The target is a thioesterase from a Marinimicrobia bacterium.

Target sequence: MKSKYSNRNDFDFWSKISTRWIDMDGLRHINHAAYLSYMETARLNFYKDLGYGMHRWDQEISTILVSMKVEYLEQASHPAHFDVGQRISRVGNKSFDILTAIFKEGENALILQAKFIMVTYDYRNNRSIPVPENFQEHCNIS

Starting minibinder sequence: MTLAEILQEAGRELREFLRELLEEAGDNPGTYERTVETEAFTMRFRLLPDGSQRLEVIFLVKAPQ

The predicted pose of the binder on its target:
């Protein structure tokens, strides 16, 4: 049975993210929206590693974020350095899920975990399209 | 509207909402919840008794990325 909470071994792609002072709210913690931005950066890095960089947006597949669920577990303050782990956890015909977790750099301290539901989309023809085959490769690593 | 603009709007709503929740919760343990609906997204935020927080967003527009 899998643990309710993520550990580093659950992920096969990693981004390093450093905070900025402006990311903190008035309570001296990194605000919730900043974490969403860190995960967006990590997701774009992940797509690039898969061969689908954003500079190819209009010439290739695109993705649409349909929903996200985020569990905020621990607070952090600037300065902080994070390891952001990602894995494709489900591949459907035209949709896929990305599991994401943020850890303090080099530690097992889990800051948050999240699931993003994405649709593979063709903006030229305004329709969803099948998920590329190579996305399965990242789904099978655990 | 871009995904970045949607996230900025959501972030502003979260900051305001969190301030209100902290005032409402005070020292009382419990579950506190707020739902926000806009043209671009619906958002549900919960503060749980153990201090953890849950955010769920459904996007109502097709934004790239």
């Amino acid at each position: 049975m899998k643990s309710k909470y993520s550990n580093r071994n659950d992920f096969d792609f990693w981004s390093k993210i450093s905070t900025r002072w402006i990311d903190m709210d008035g309570l001296r913690h990194i605000n919730h929206a900043a974490y969403l931005s860190y995960m967006e950066t990590a997701r774009l890095n992940f797509y690039k590693d898969l061969g689908y960089g954003m500079h190819r947006w209009d010439q290739e597949i695109s993705t649409i974020l349909v929903s996200m669920k985020v569990e905020y577990l621990e607070q952090a303050s600037h300065p902080a350095h994070f390891d952001v782990g990602q894995r494709i956890s489900r591949v459907g015909n035209k949709s896929f899920d990305i599991l994401t977790a943020i850890f303090k750099e080099g530690e097992n301290a889990l800051i948050l975990q999240a699931k993003f539901i994405m649709v593979t989309y063709d903006y030229r023809n305004n329709r969803s399209i099948p998920v590329p085959e190579n996305f399965q490769e990242h789904c099978n690593i655990s | 509207m871009t995904l970045a603009e949607i996230l900025q709007e959501a972030g502003r709503e979260l900051r305001e909402f969190l301030r209100e929740l902290l005032e409402e919760a005070g020292d009382n343990p419990g579950t506190y919840e707020r739902t926000v609906e806009t043209e671009a997204f619906t958002m549900r935020f919960r503060l749980l008794p153990d201090g953890s927080q849950r955010l769920e967003v459904i996007f109502l527009v097709k934004a790239p990325q």

All structures here are computed models, and the binding outcomes are predictions drawn from them, not measurements.

Step 1 introduces L14S/R54Q/V57W, and the modelled interface improves. On the binder's third strand, Q54 gives up the salt bridge to target E71, while W57 keeps valine's backbone hydrogen bond and packing with target M68. On the first helix, the smaller S14 still touches target H32. No single mutation can be credited, and the triple variant becomes the current lead.

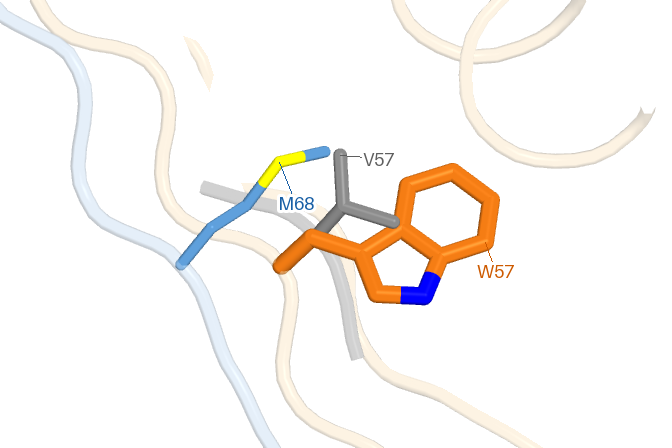
V57W beside target M68, with the old side chain in gray, the new one in orange and target residues in blue. The close-ups each come from a single predicted structure, whose polar contacts are dashed; the text counts only contacts that most of the models share.

Step 2, L18I/Q54I/E56V, is computed to be strongly unfavorable. In the lead, binder L18 rests against target H32, E56 lies against target K69, and Q54 only grazes the target. The variant cannot be placed reliably, so it offers no new contacts to explain the loss, and it is dropped.

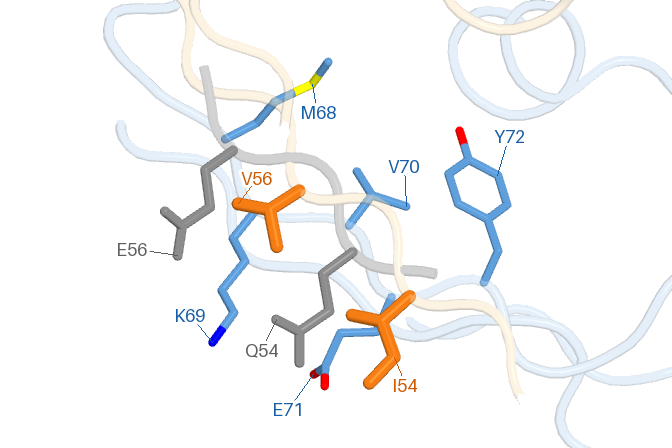
E56V and Q54I across from target residues M68 to Y72.

With Q53M/Q54H in step 3, the modelled interaction gets much weaker. Binder Q53, on the third strand, hydrogen bonds to target H32 and pairs with the backbone of target Y72. Methionine lacks glutamine's polar amide, which may matter, but two residues change and the resulting binding mode is uncertain. The lead stands.

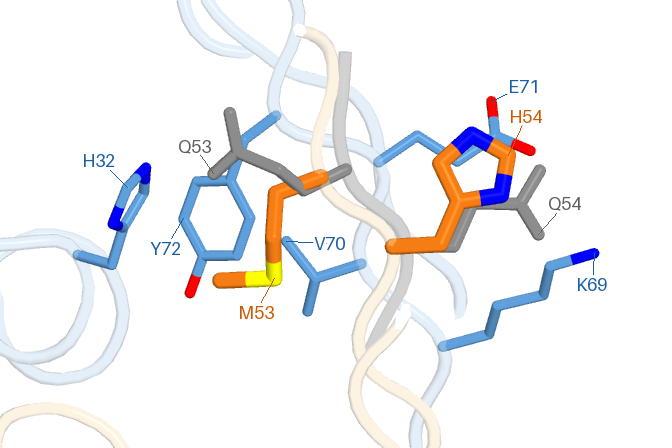
Q53M and Q54H near target H32, E71 and Y72.

Step 4 makes S14A, and the predicted effect is positive. Both side chains touch target H32, but alanine has no hydroxyl to satisfy, which may suit a partly buried site, and it generally favors helices. Elsewhere, binder L55 regains contact with target Y72, and binder E56 forms a salt bridge with target K69. A14 is carried forward.

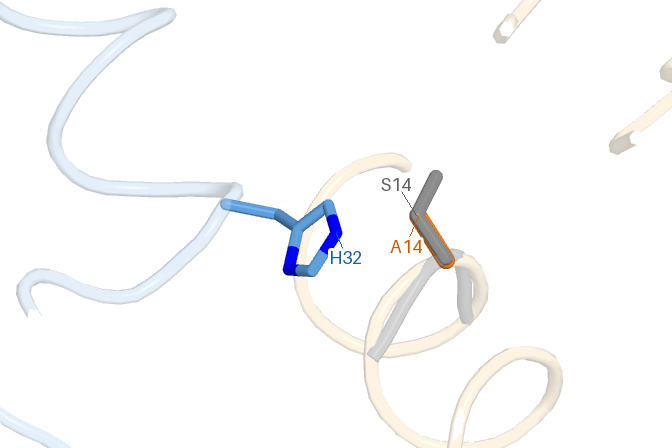
S14A next to target H32.

In step 5, A10I makes the modelled interaction stronger. Alanine on the first helix scarcely reaches target L36 and M68, whereas isoleucine packs against both, probably filling a hydrophobic gap between the target's helix and strand. Binder W57 also takes over F59's contact with target L65. I10 joins the lead.

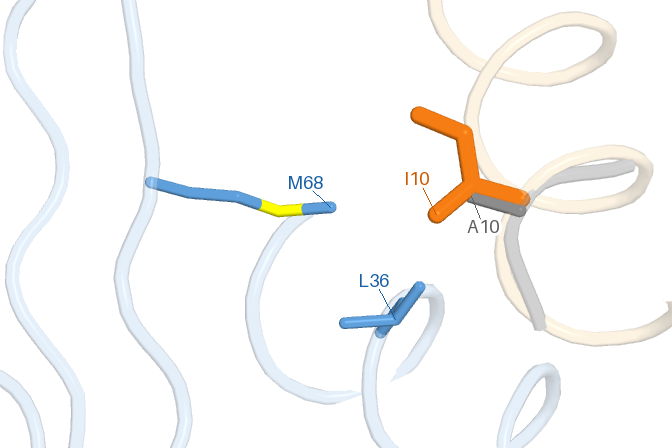
A10I with target L36 and M68.

Step 6 tries S52E/Q53F, and the modelled interface deteriorates sharply. The lead's S52 sits against target L73, and its Q53 hydrogen bonds to target H32. A phenylalanine side chain cannot make that bond, and glutamate brings charge beside a leucine. Either could be responsible, though no dependable model of the complex emerges. Neither is kept.

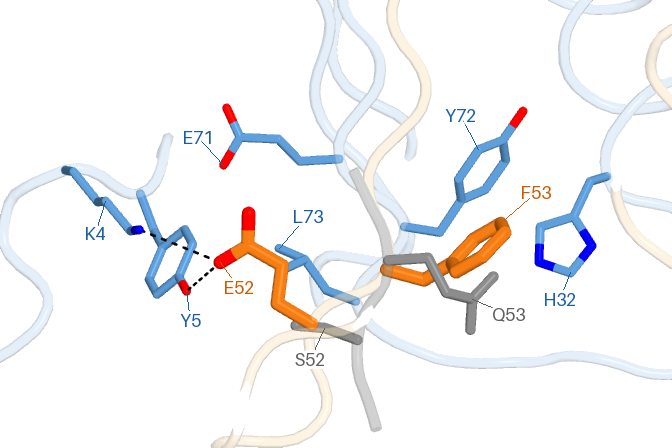
Q53F and S52E near target H32, Y72 and L73.

R15T/W57V, in step 7, is computed to be favorable. On the binder's helix, position 15 trades a salt bridge with target D25 for a hydrogen bond to target H32. The restored V57 keeps its backbone pairing with target M68, and binder F59 again packs against target L65, S67 and M68. Tryptophan may have been crowding F59, although the two mutations' contributions cannot be separated. Both enter the current lead.

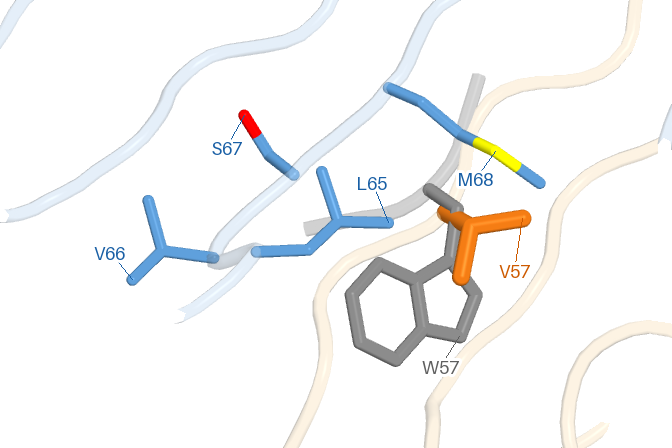
W57V alongside target residues L65 to M68.

Step 8 is L7A, whose predicted effect is negative. Leucine reaches from the first helix to target E40 and M68, while alanine merely brushes target A33 and L36. The lost packing is the likely cost, and a new backbone hydrogen bond from binder A63 to target L65 does not appear to repay it. The lead retains L7.

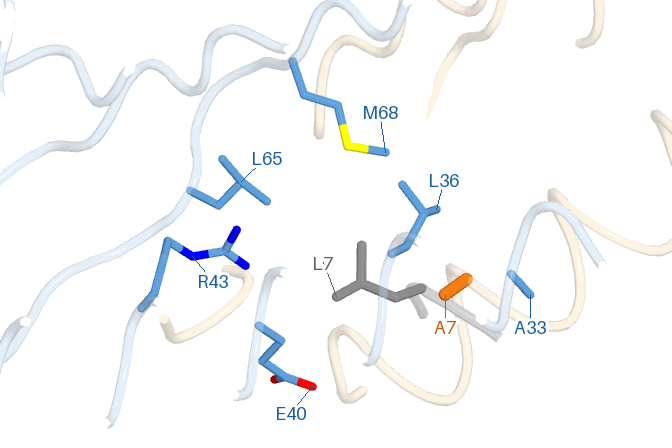
L7A among target A33, L36, E40 and M68.

The modelled interaction gets weaker with A14L/S52T in step 9. Binder L14 still touches target H32, but T15 loses its hydrogen bond to that histidine, and binder I10 loses target L36 and M68. This suggests that the larger side chain displaces the helix. On the strand, T52 makes only glancing contact with target L73. The pair is set aside.

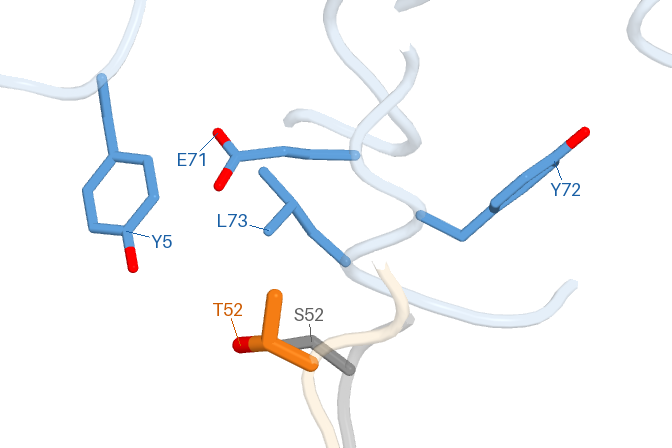
S52T near target Y5, E71, Y72 and L73.

Step 10, A4L/P64Q, leaves the modelled interface about as good as before. Binder position 4 on the helix hardly reaches target E40 with either side chain, and Q64 in the terminal loop lies against target Y123 as proline does. Both sites seem tolerant, and the lead stays as it is.

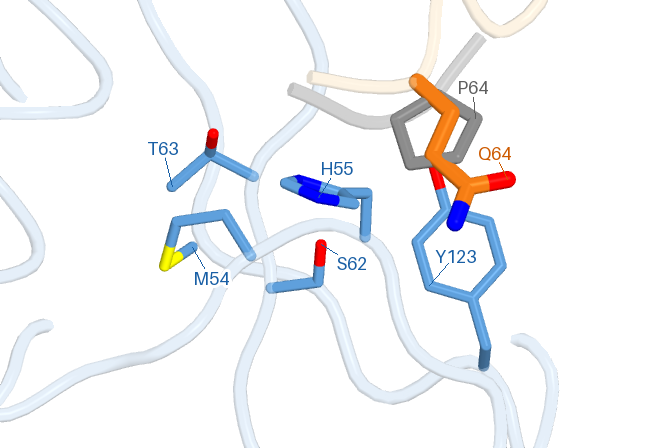
P64Q near target S62, T63 and Y123.

Step 11 combines Q53K/V57W/F59Y, and the predicted effect is strongly negative. Binder K53 keeps glutamine's contacts with target H32 and Y72. Further along, W57 reaches target L65, while Y59 holds target V66 but loses L65, S67 and M68. Binder K62 also lets go of target I64, Y121 and Y123. Two enlarged aromatics may crowd the strand and unsettle the following loop, though lysine's charge could also contribute. None of the three is adopted.

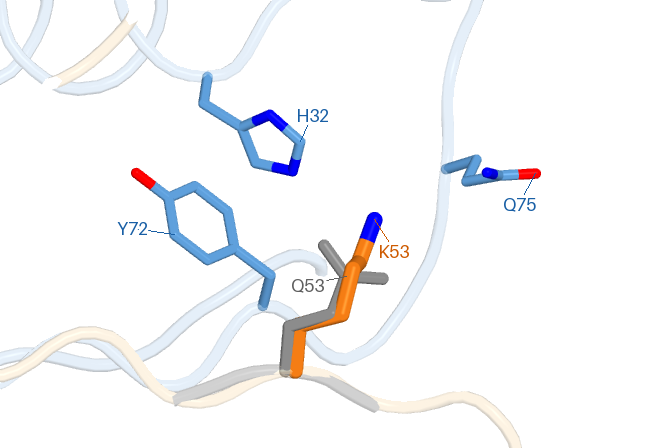
Q53K with target H32, Y72 and Q75.

With S52D/F59T/Q65I in step 12, the modelled interface deteriorates. Binder D52 still meets target L73, but T59 loses phenylalanine's broad packing and its backbone hydrogen bond to target V66. At the binder's C terminus, I65 keeps only target L44, giving up contacts that include hydrogen bonds to target R43 and T63. Either loss could explain the result, and the lead is unchanged.

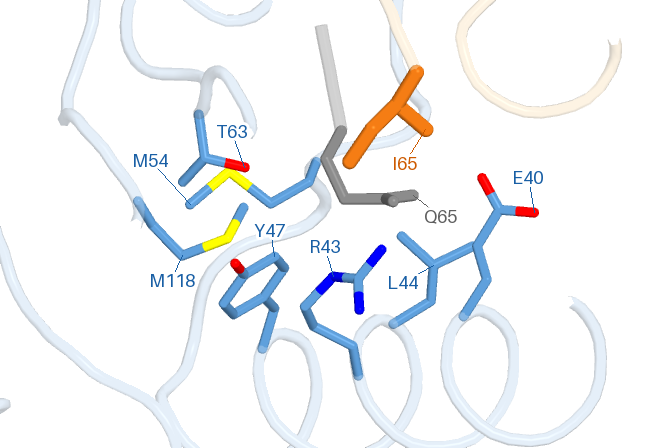
Q65I among target E40, R43, L44, T63 and M118.

Step 13, P64D, is computed to be roughly neutral. Aspartate maintains the contact with target Y123, while the loop exchanges one backbone hydrogen bond, binder K62 to target Y123, for another, binder A63 to target L65. These may offset each other. The lead keeps proline.

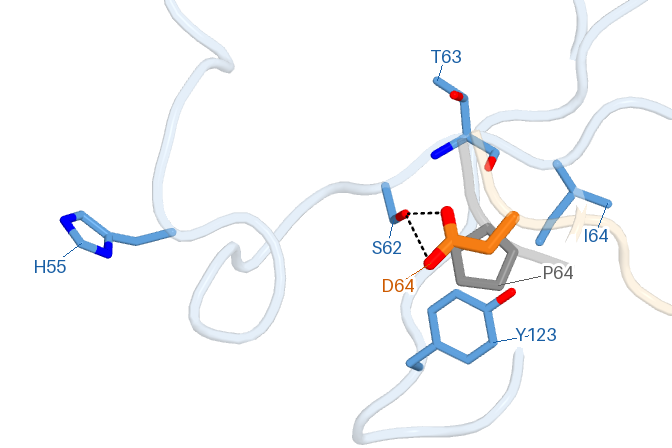
P64D near target T63, I64 and Y123.

In step 14, Q65V makes little difference to the modelled interaction. Glutamine contacts target E40, R43, L44, T63 and M118, whereas valine retains only L44, so the contacts do not explain the tie. The terminal residue apparently contributes little, which points toward F59T as the costlier mutation in step 12. Q65 remains in the lead.

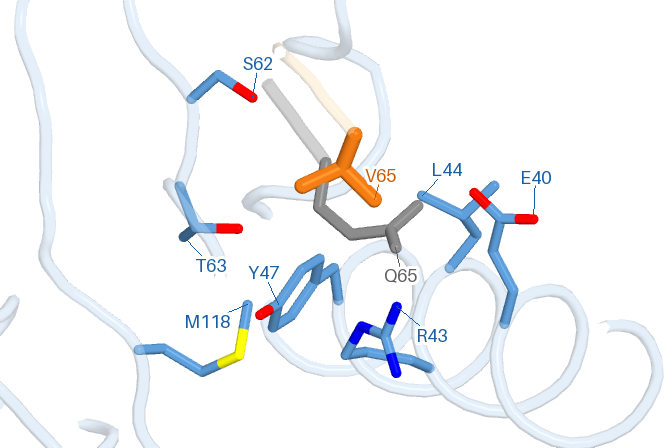
Q65V among target E40, R43, L44, T63 and M118.

For L55I/A63V/P64S in step 15, the predicted effect is negligible. Binder I55 preserves the backbone pairing with target V70 and packs against target V70 and Y72, as suits a conservative hydrophobic swap. In the loop, V63 hydrogen bonds to the backbone of target L65, and S64 to target Y123, which loses its bond with binder K62. The lead is retained.

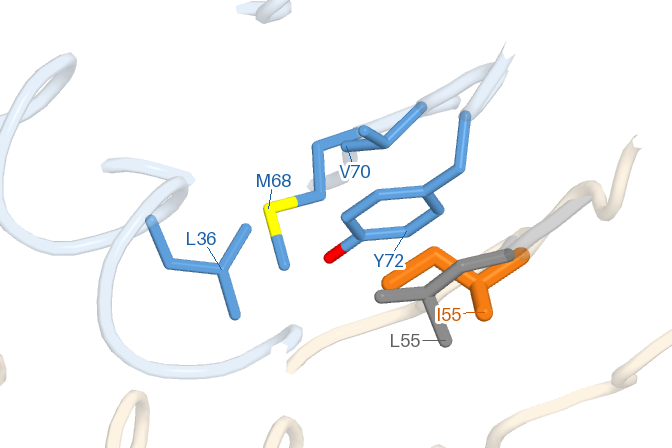
L55I facing target L36, M68, V70 and Y72.

Step 16 tests S52T alone, and the modelled interface holds level. Threonine rests against target L73 as serine does, and binder Q54 gains a hydrogen bond to target E71 without evident benefit. The mutation is not kept, but its neutrality implicates A14L in the decline at step 9.

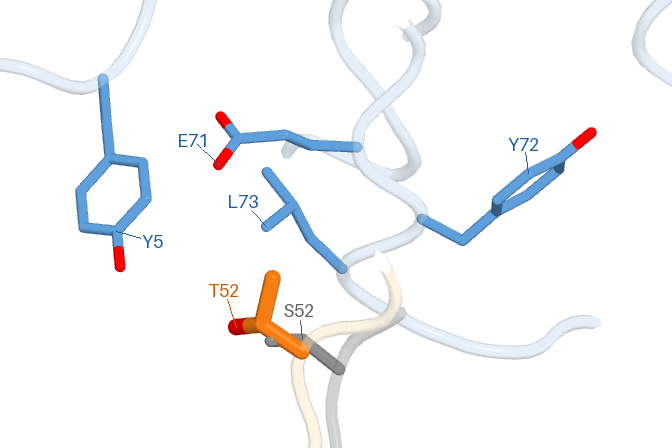
S52T beside target Y5, E71, Y72 and L73.

The best design is therefore the lead from step 7, which differs from the start by A10I/L14A/R15T/R54Q. Its interface is modelled with confidence and is computed to be far more favorable than the starting one.

Final sequence: MTLAEILQEIGREATEFLRELLEEAGDNPGTYERTVETEAFTMRFRLLPDGSQQLEVIFLVKAPQ

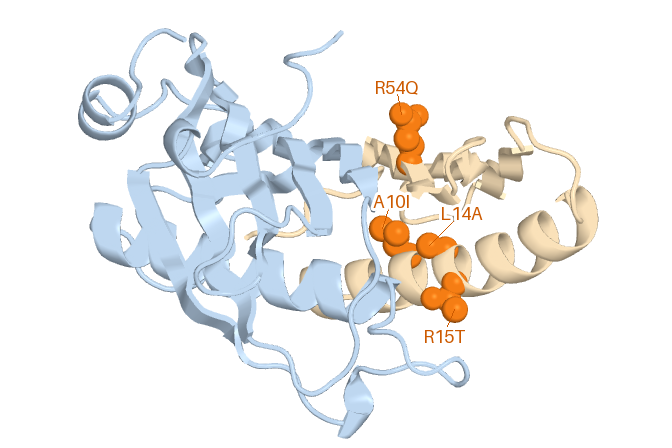
The whole final complex, with the target in pale blue, the binder in pale orange and side chains that differ from the start as orange spheres.

The predictions favor a binder whose third strand pairs, through the backbones of Q53, L55, V57 and F59, with target Y72, V70, M68 and V66. Leucine or isoleucine serves at binder position 55, and a compact valine at 57 appears to leave phenylalanine at 59 room to pack widely. Glutamine is the safest choice at 53, since every variant replacing it fares much worse, although each also carries other mutations.

On the binder's helix, the models prefer substantial aliphatic side chains at 7 and 10 against the target surface around L36, E40 and M68. Beside target H32 they prefer a small, nonpolar alanine at 14, accompanied in the best design by a hydrogen-bonding threonine at 15. Binder positions 4, 52 and 63 to 65 tolerate some variation with little predicted gain. The changes to avoid are shrinking L7, adding bulk at 14 and, on the evidence of combined mutations, replacing Q53 or F59 or crowding F59 from position 57.